Student: The target is phosphoglycerate mutase from Truepera radiovictrix, and the binder is a nanobody.

Target sequence: MASLELWLVCHGETPWSREGRAQGQSDPPLSELGVRQAELLGRRLASTPFDEVYASDLARARYTARLALPAAEIKLDARLREMHFGAWEGKVWSSLEEDDRRALERWRQDPYRCRAPGGESYEDVLKRVSAWLTELPPSGRVIAFTHGGAVRCALYRFTGLPQGASWRFQIDTGSVTRLVIGPGGTVVSAVNDTAHLR

Starting nanobody: DVQLVESGGGLVQPGGSLRLSCAASGDTFNIIALGWYRQAPGKQRELVATIEKDGSTIYADSVKGRFTISRDNAKNTVYLQMNSLRPEDTAVYYCNAERISSGLRSTQYWGQGTLVTVSS

Here is the predicted structure of the unmutated complex.
């Protein structure tokens, strides 16, 4: 029985992660900790062969992949980007101005249907991540370097959980989430695995 | 296709310095990043440093503060200044270019490598 083993990596830390800034499709680079996280991940991955390697084209995901799997051919795919946070991009979440704060509160009630001002919703992300998923081979081992929102969309798509439940999963920078996708259904074999980072 | 030619390797004592250079030629229009990787005997290739077209840099943790990458965009040439060299820096150093083609697919190109040996 053929199955696809899918490894999803959340990119390493950036200065905006540390500062609590909204970081969607703005393109901050990895921090020094983010580089270290990617190198530690590479040590974990050294004994695991992958049939295909994907990454979001945003620098933080791209360089996490290059540091972790420096010999691999990496397929960049913009469908693996984080949600576009629109007008929130670069702002500190805890200090938003009144209009943005109200929009954020509405968005938190339904992040799949509500769009960030001038940006995306997680329904938009789910559509593009799902399109990418349909192009994957039906079996083998694939790794993708992506972002927390895209990982949560994949979890939502394959688990049958209520729409908001995917936000109850913590997805840390440098973490690995694993799914086994087959004709009999999907098994989530790891969520937010950070053992390599300690 | 892109051709990469490295130079500047050699034998150096611990604490010494070397400067590597790499000239890119051929189909260079959409090169977005130039960089250096290294491979020690019996080990996998690892990233050392990259520099984006806009000058943004990434360094491996093991070389940060000792190595400096720079590029001359007019010549499509990348340099690696290696200071405070240690025996563990001994490796073949490979120049790398990343080019984006249509459909946002990246292709990596590699030079032939230049040997750096750090020993007493």

Where is the site?

Tutor: It spans helices bearing the target's Val35, Arg62, Tyr63, Arg66 and Leu67, and loops bearing Asp27, Pro70 and Leu76. Numbering is sequential along each chain, not by an antibody scheme. All structures and binding effects here are computed, not measured.

Student: The first variant makes Ile58Val in CDR2 and Ile100Tyr in CDR3. Ile58 rests on the target's Tyr63, and Ile100 grazes its Leu76. Is binding up, down or flat?

Tutor: Down, by prediction, so the start remains our baseline. Val58 still meets Tyr63 and Tyr100 packs against Leu76, so the contacts don't explain the drop.

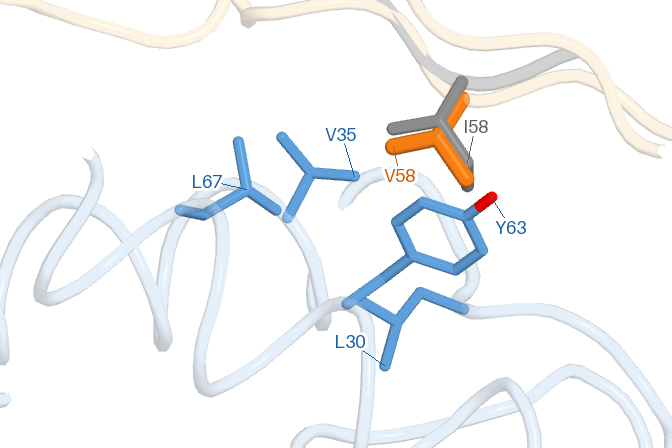
Ile58Val beside the target's Val35, Tyr63 and Leu67, with the old side chain gray, the new one orange and target residues blue. Here and below, any dashes link polar atoms that lie close in one sampled model; the text counts only contacts that most of the models share.

Student: CDR2's Tyr59 skims the target's Val35, and CDR3's Arg105 sits near its like-charged Lys75. Does Tyr59Leu with Arg105Leu favour binding or disfavour it?

Tutor: It strongly disfavours predicted binding, and no reliable pose emerges. Removing a possible repulsion does not suffice, though either change could be responsible.

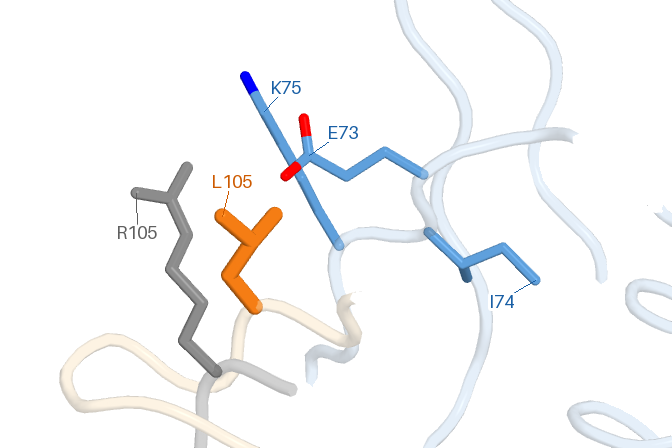
Arg105Leu near the target's Glu73, Ile74 and Lys75.

Student: How do Arg105Lys and Ser106Arg affect recognition? Besides Arg105 lying near Lys75, Ser106 hydrogen-bonds to the target's Ile74 backbone and contacts Leu76.

Tutor: Predicted recognition suffers badly, with no trustworthy placement. A bulky cation at 106 may crowd the target loop, but the changes aren't separated.

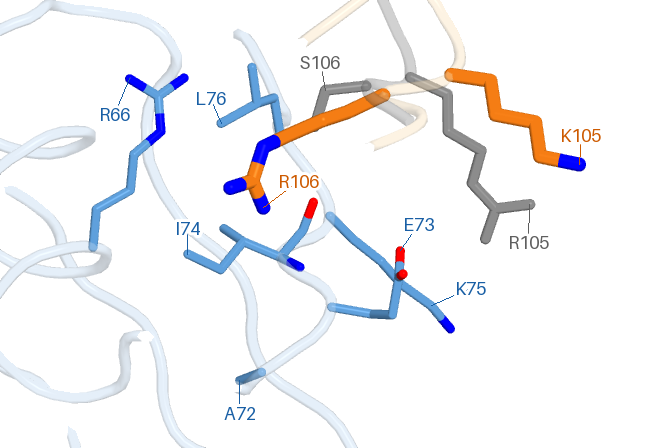
Ser106Arg and Arg105Lys, laid onto the baseline pose, near the target's Ile74, Lys75 and Leu76.

Student: Ser106Gly removes that same side chain, while Thr107Lys replaces a CDR3 residue with no steady contact. Up, down or flat?

Tutor: About flat in the prediction, so the baseline stays. Gly106 only brushes Leu76, Lys107 finds no partner, and Arg105 leaves Lys75. The serine's hydrogen bond may be dispensable, or its loss offset.

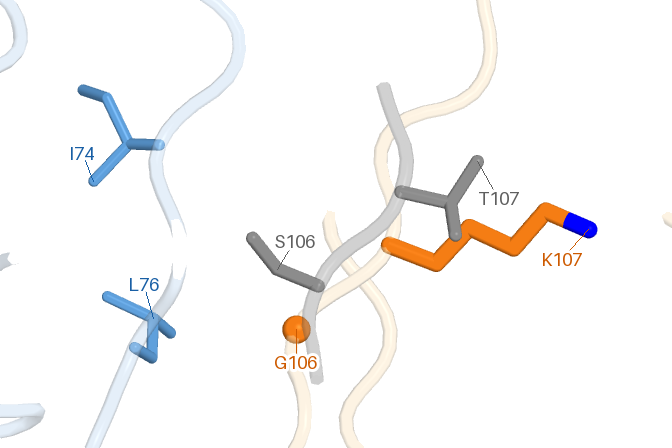
Ser106Gly and Thr107Lys with the target's Ile74 and Leu76.

Student: In CDR2, Thr50 hydrogen-bonds to the target's Tyr63, and both it and Ile58 lie against that ring. Does Thr50Gly with Ile58Leu favour binding?

Tutor: It favours predicted binding, and this becomes the baseline. Gly50 hardly meets Tyr63, but Leu58 reaches the target's Leu30, Val35, Tyr63 and Leu67, and the binder's Ile32 settles against Arg62. Wider hydrophobic packing may outweigh the lost bond, though the changes share the credit.

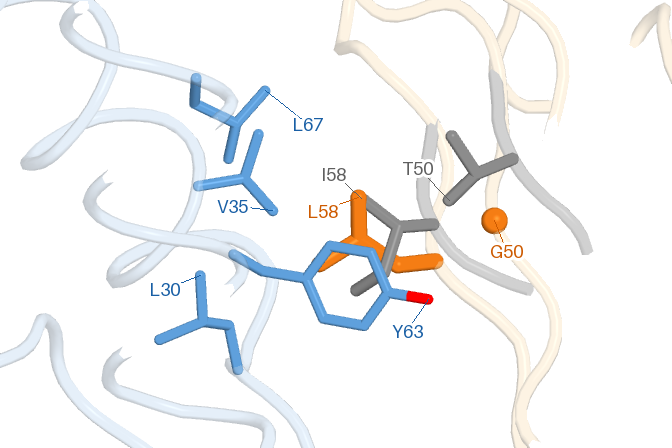
Ile58Leu and Thr50Gly with the target's Leu30, Val35, Tyr63 and Leu67.

Student: Leu58 now covers that patch, and CDR3's Glu98 forms a salt bridge with the target's Arg66. What do Leu58Val and Glu98Arg do to recognition?

Tutor: It suffers greatly in the model, which finds no convincing pose. Arginine would face a positive charge where glutamate supplied its complement, and valine offers less reach. Both could contribute.

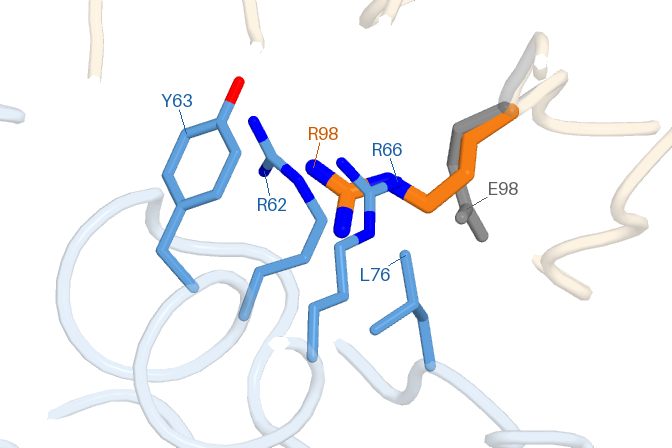
Glu98Arg, laid onto the baseline pose, near the target's Arg62, Arg66 and Leu76.

Student: Gly50 barely reaches Tyr63. CDR2's Glu52 pairs with the target's Arg62 and both hydrogen-bonds to and packs against Tyr63, but lies near the acidic Asp27. After Gly50Arg and Glu52Val, is binding up, down or flat?

Tutor: Far down, as computed, with no dependable pose. Valine cannot make those polar bonds, and arginine may crowd Tyr63.

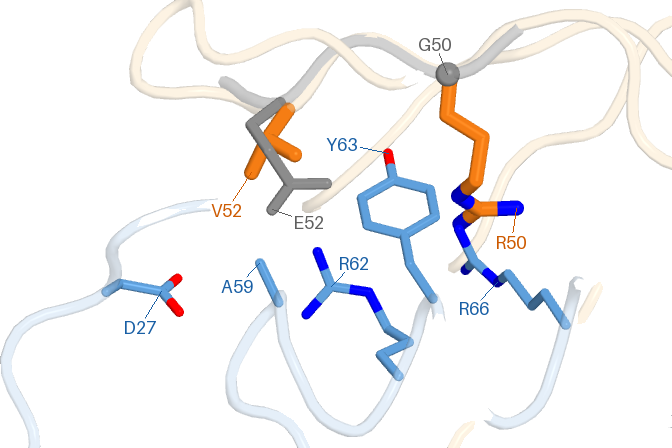
Glu52Val and Gly50Arg, laid onto the baseline pose, near the target's Arg62, Tyr63 and Arg66.

Student: In CDR3, Asn96 has no lasting contact and Ser106 leans on the target's Leu76. Do Asn96Arg and Ser106Asp favour binding or disfavour it?

Tutor: They heavily disfavour it in the prediction. The binder's Gln108 gains a hydrogen bond to the Ile74 backbone, but Arg96 approaches the target's Arg66 and Asp106 loses Leu76. Repulsion and lost packing are both plausible causes.

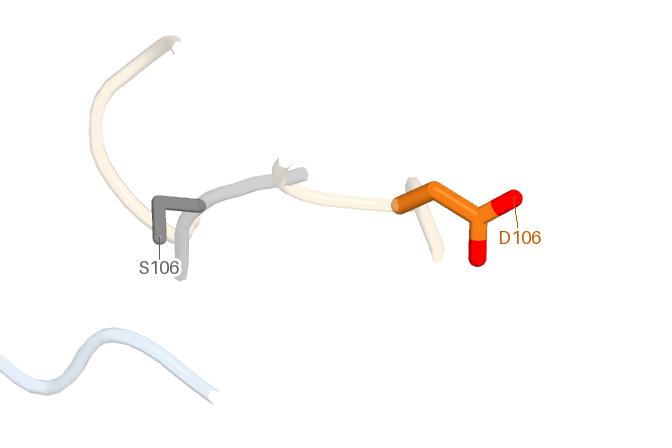
Ser106Asp, with the old binder laid onto the new pose and no target residue close enough to draw.

Student: How does Glu52Ile alone affect recognition, given the glutamate's bonds to Arg62 and Tyr63?

Tutor: Predicted recognition suffers severely, and the pose becomes uncertain. This isolates position 52: hydrophobic bulk apparently cannot replace its polar bonds.

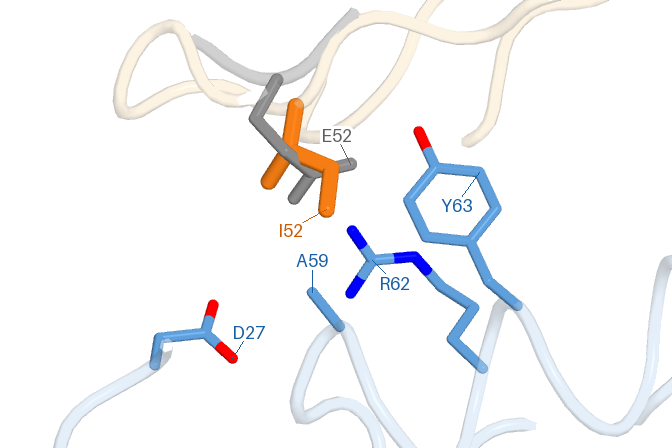
Glu52Ile, laid onto the baseline pose, near the target's Asp27, Arg62 and Tyr63.

Student: Glu52Lys reverses the charge that sits between the target's Asp27 and Arg62. Up, down or flat?

Tutor: Sharply down, by prediction, again without a credible pose. Lysine might suit Asp27, but pairing with Arg62 seems to matter more.

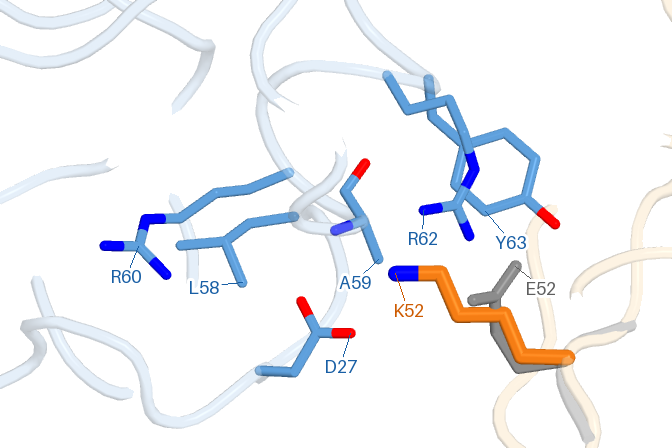
Glu52Lys, laid onto the baseline pose, near the target's Asp27, Arg62 and Tyr63.

Student: Tyr59 skims the target's Val35, and Ser106 rests on Leu76. Does Tyr59Met with Ser106Val favour binding?

Tutor: It strongly disfavours modelled binding. Both new residues keep those contacts. The binder's Tyr37 and Leu47 gain Arg66, and its Glu46 gains Pro70, while Ile32 loses Arg62. These shifts don't readily explain so large a fall.

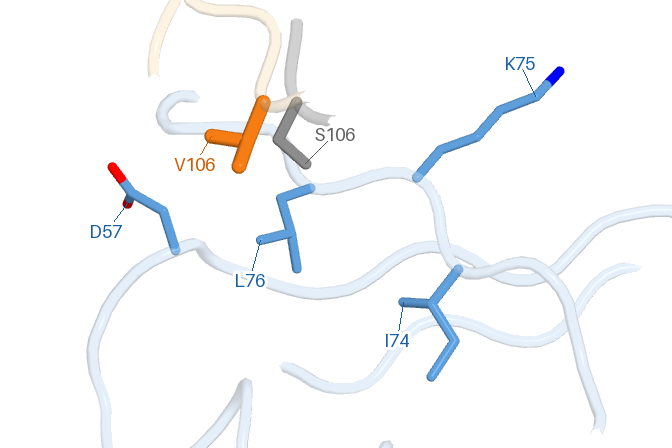
Ser106Val with the target's Asp57, Ile74, Lys75 and Leu76.

Student: What does Ser106Gly alone do to recognition, removing the side chain against Leu76?

Tutor: Predicted recognition improves, giving a new baseline. Gly106 only grazes Leu76, but the binder's Arg105 forms a salt bridge with Glu135, despite nearing Arg79, and its Gln44 meets Ala71. Glycine may let CDR3 settle differently. The earlier flat result included Thr107Lys and a different CDR2, either of which could have masked this.

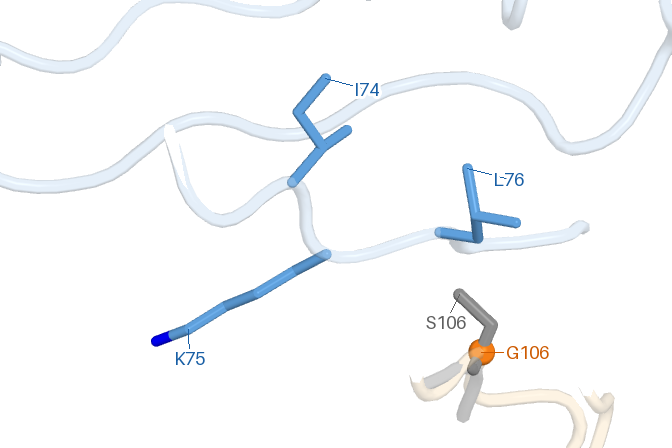
Ser106Gly with the target's Ile74, Lys75 and Leu76.

Student: CDR1's Ala33 lightly touches the target's Arg62 and Tyr63, while Leu58 covers Leu30, Val35 and Tyr63. After Ala33Met and Leu58Ile, is binding up, down or flat?

Tutor: Far down in the prediction. Met33 lies against Arg66, and Ile58 keeps the leucine's partners. Added bulk or altered branching might fit poorly, but the contacts leave the cause open.

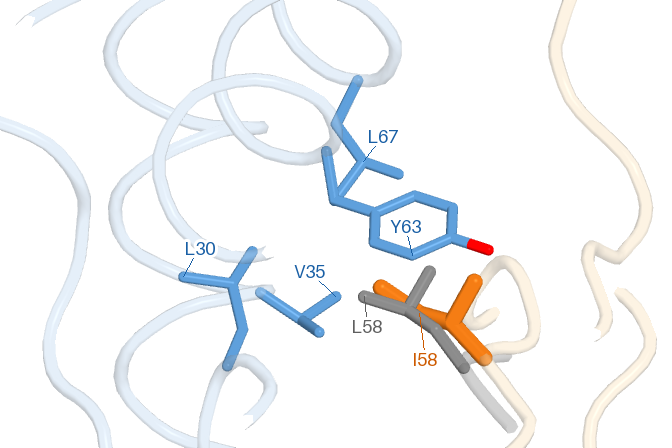
Leu58Ile with the target's Leu30, Val35, Tyr63 and Leu67.

Student: Glu52 still bonds to Arg62 and Tyr63, and now also packs against the target's Ala59. Does Glu52Trp favour binding or disfavour it?

Tutor: It greatly disfavours computed binding, leaving no reliable pose. The large ring cannot form the salt bridge and may not fit.

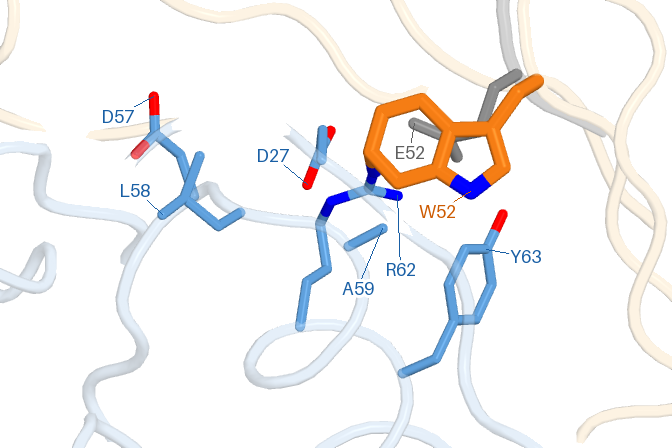
Glu52Trp, laid onto the baseline pose, near the target's Ala59, Arg62 and Tyr63.

Student: Arg105 pairs with the target's Glu135 near Arg79, and CDR3's Gln108 lies against Arg66. How do Arg105Phe and Gln108Glu affect recognition?

Tutor: It suffers badly, by prediction. Glu108 adds a salt bridge to Arg66 and the binder's Leu104 meets Arg79, but Phe105 only brushes Leu76, and Ile32 loses Arg62. Giving up Glu135 may contribute; a new salt bridge evidently guarantees nothing.

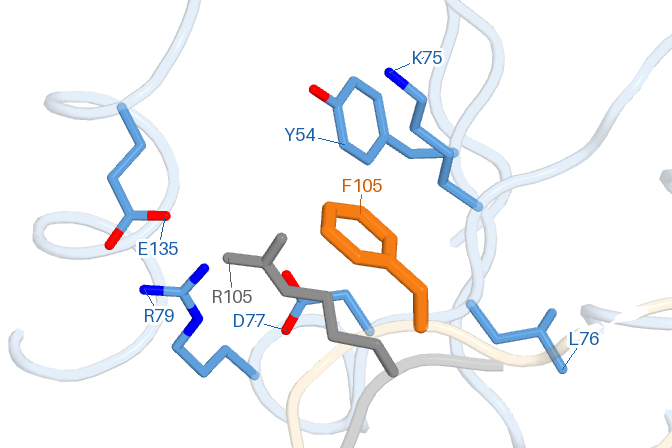
Arg105Phe with the target's Leu76, Asp77, Arg79 and Glu135.

Student: Glu52Asp shortens the acid bonded to Arg62 and Tyr63, and Leu58Phe enlarges the residue on Leu30, Val35 and Tyr63. Up, down or flat?

Tutor: Steeply down, as modelled. Asp52 keeps both polar bonds but loses Ala59, while Phe58 trades Leu30 for Leu67. Elsewhere, Gln44 leaves Ala71 and other contacts form, including a backbone hydrogen bond from the binder's Leu104 to Ala78. The shorter acid or rigid ring may strain the fit, but neither is isolated.

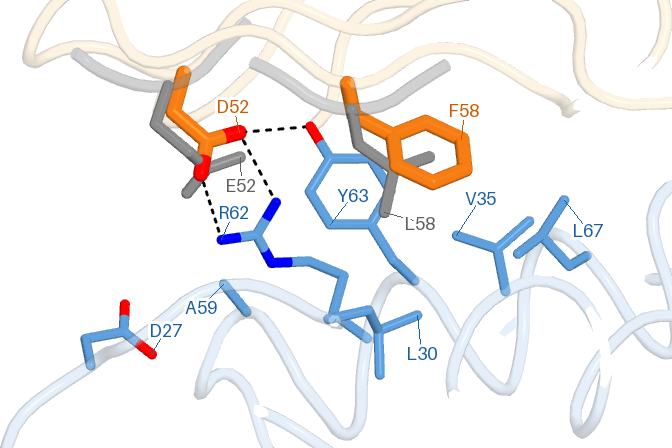
Glu52Asp and Leu58Phe with the target's Val35, Arg62, Tyr63 and Leu67.

Student: With Leu58 on that same patch and CDR3's Leu104 against the target's Ala78, does Leu58Met with Leu104Gly favour binding?

Tutor: It favours predicted binding and becomes the baseline. Met58 packs on Val35, Tyr63 and Leu67, Gly104 hydrogen-bonds to Ala78 backbone to backbone, and the binder's Leu47 gains Arg66. The previous variant had similar contacts, so the difference may lie in how easily flexible methionine and glycine adopt them.

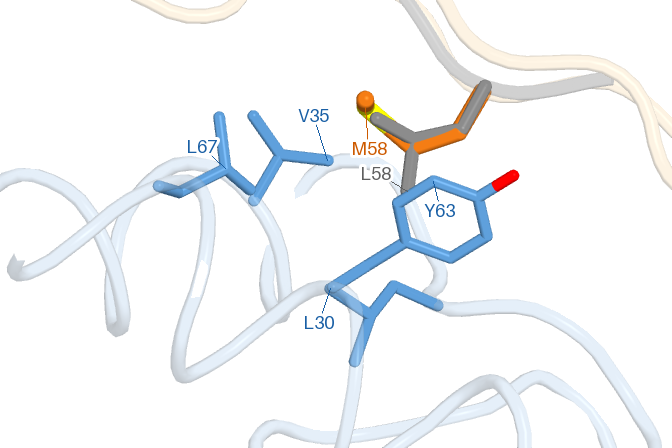
Leu58Met with the target's Leu30, Val35, Tyr63 and Leu67.

Student: Glu98 pairs with the target's Arg66 and rests against Arg62 and Leu76. What does Glu98Asp do to recognition?

Tutor: Predicted recognition looks essentially the same, so Glu98 stays. Asp98 keeps those contacts and also pairs with Arg62. Elsewhere gains and losses mix: the binder's Ile100 reaches Asp57, for example, while its Asp61 loses a hydrogen bond to Glu39. Charge seems to matter more than length here.

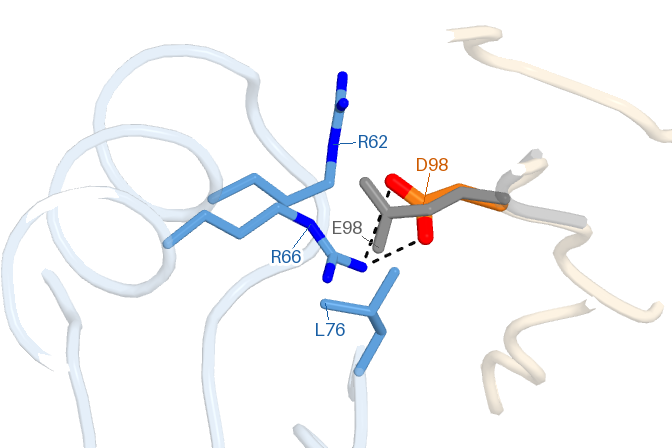
Glu98Asp with the target's Arg62, Arg66 and Leu76.

Student: Which design is best overall?

Tutor: The one carrying Thr50Gly, Ile58Met, Leu104Gly and Ser106Gly. Its predicted binding is far better than the start's, and its interface is modelled with confidence.

Final sequence: DVQLVESGGGLVQPGGSLRLSCAASGDTFNIIALGWYRQAPGKQRELVAGIEKDGSTMYADSVKGRFTISRDNAKNTVYLQMNSLRPEDTAVYYCNAERISSGGRGTQYWGQGTLVTVSS

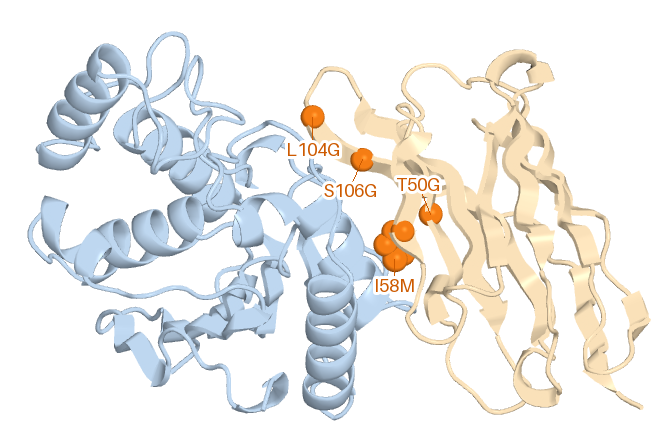
The whole final complex, with the target pale blue, the binder pale orange and side chains that differ from the start as orange spheres.

Student: What does this target want from a binder?

Tutor: The predictions favour acids facing its Arg62 and Arg66: glutamate at binder position 52, which also hydrogen-bonds to Tyr63, and glutamate or aspartate at 98. They favour methionine or leucine at 58 against Val35, Tyr63 and Leu67, alongside Gly50, though these changes never appear alone. The framework's Tyr37, Gln44 and Leu47 add packing, and its Lys64 pairs with the target's Glu32.

In CDR3, they favour glycine at 106 and probably 104. In the final model these bond backbone to backbone with Leu76 and Ala78, while Arg105 pairs with the target's Asp77 and Glu135.

The clearest thing to avoid is a hydrophobic or positive residue at 52. With less certainty, since the changes come in pairs, the predictions also argue against arginine at 96 or 98, side chains larger than serine at 106, and replacing Tyr59 or Arg105.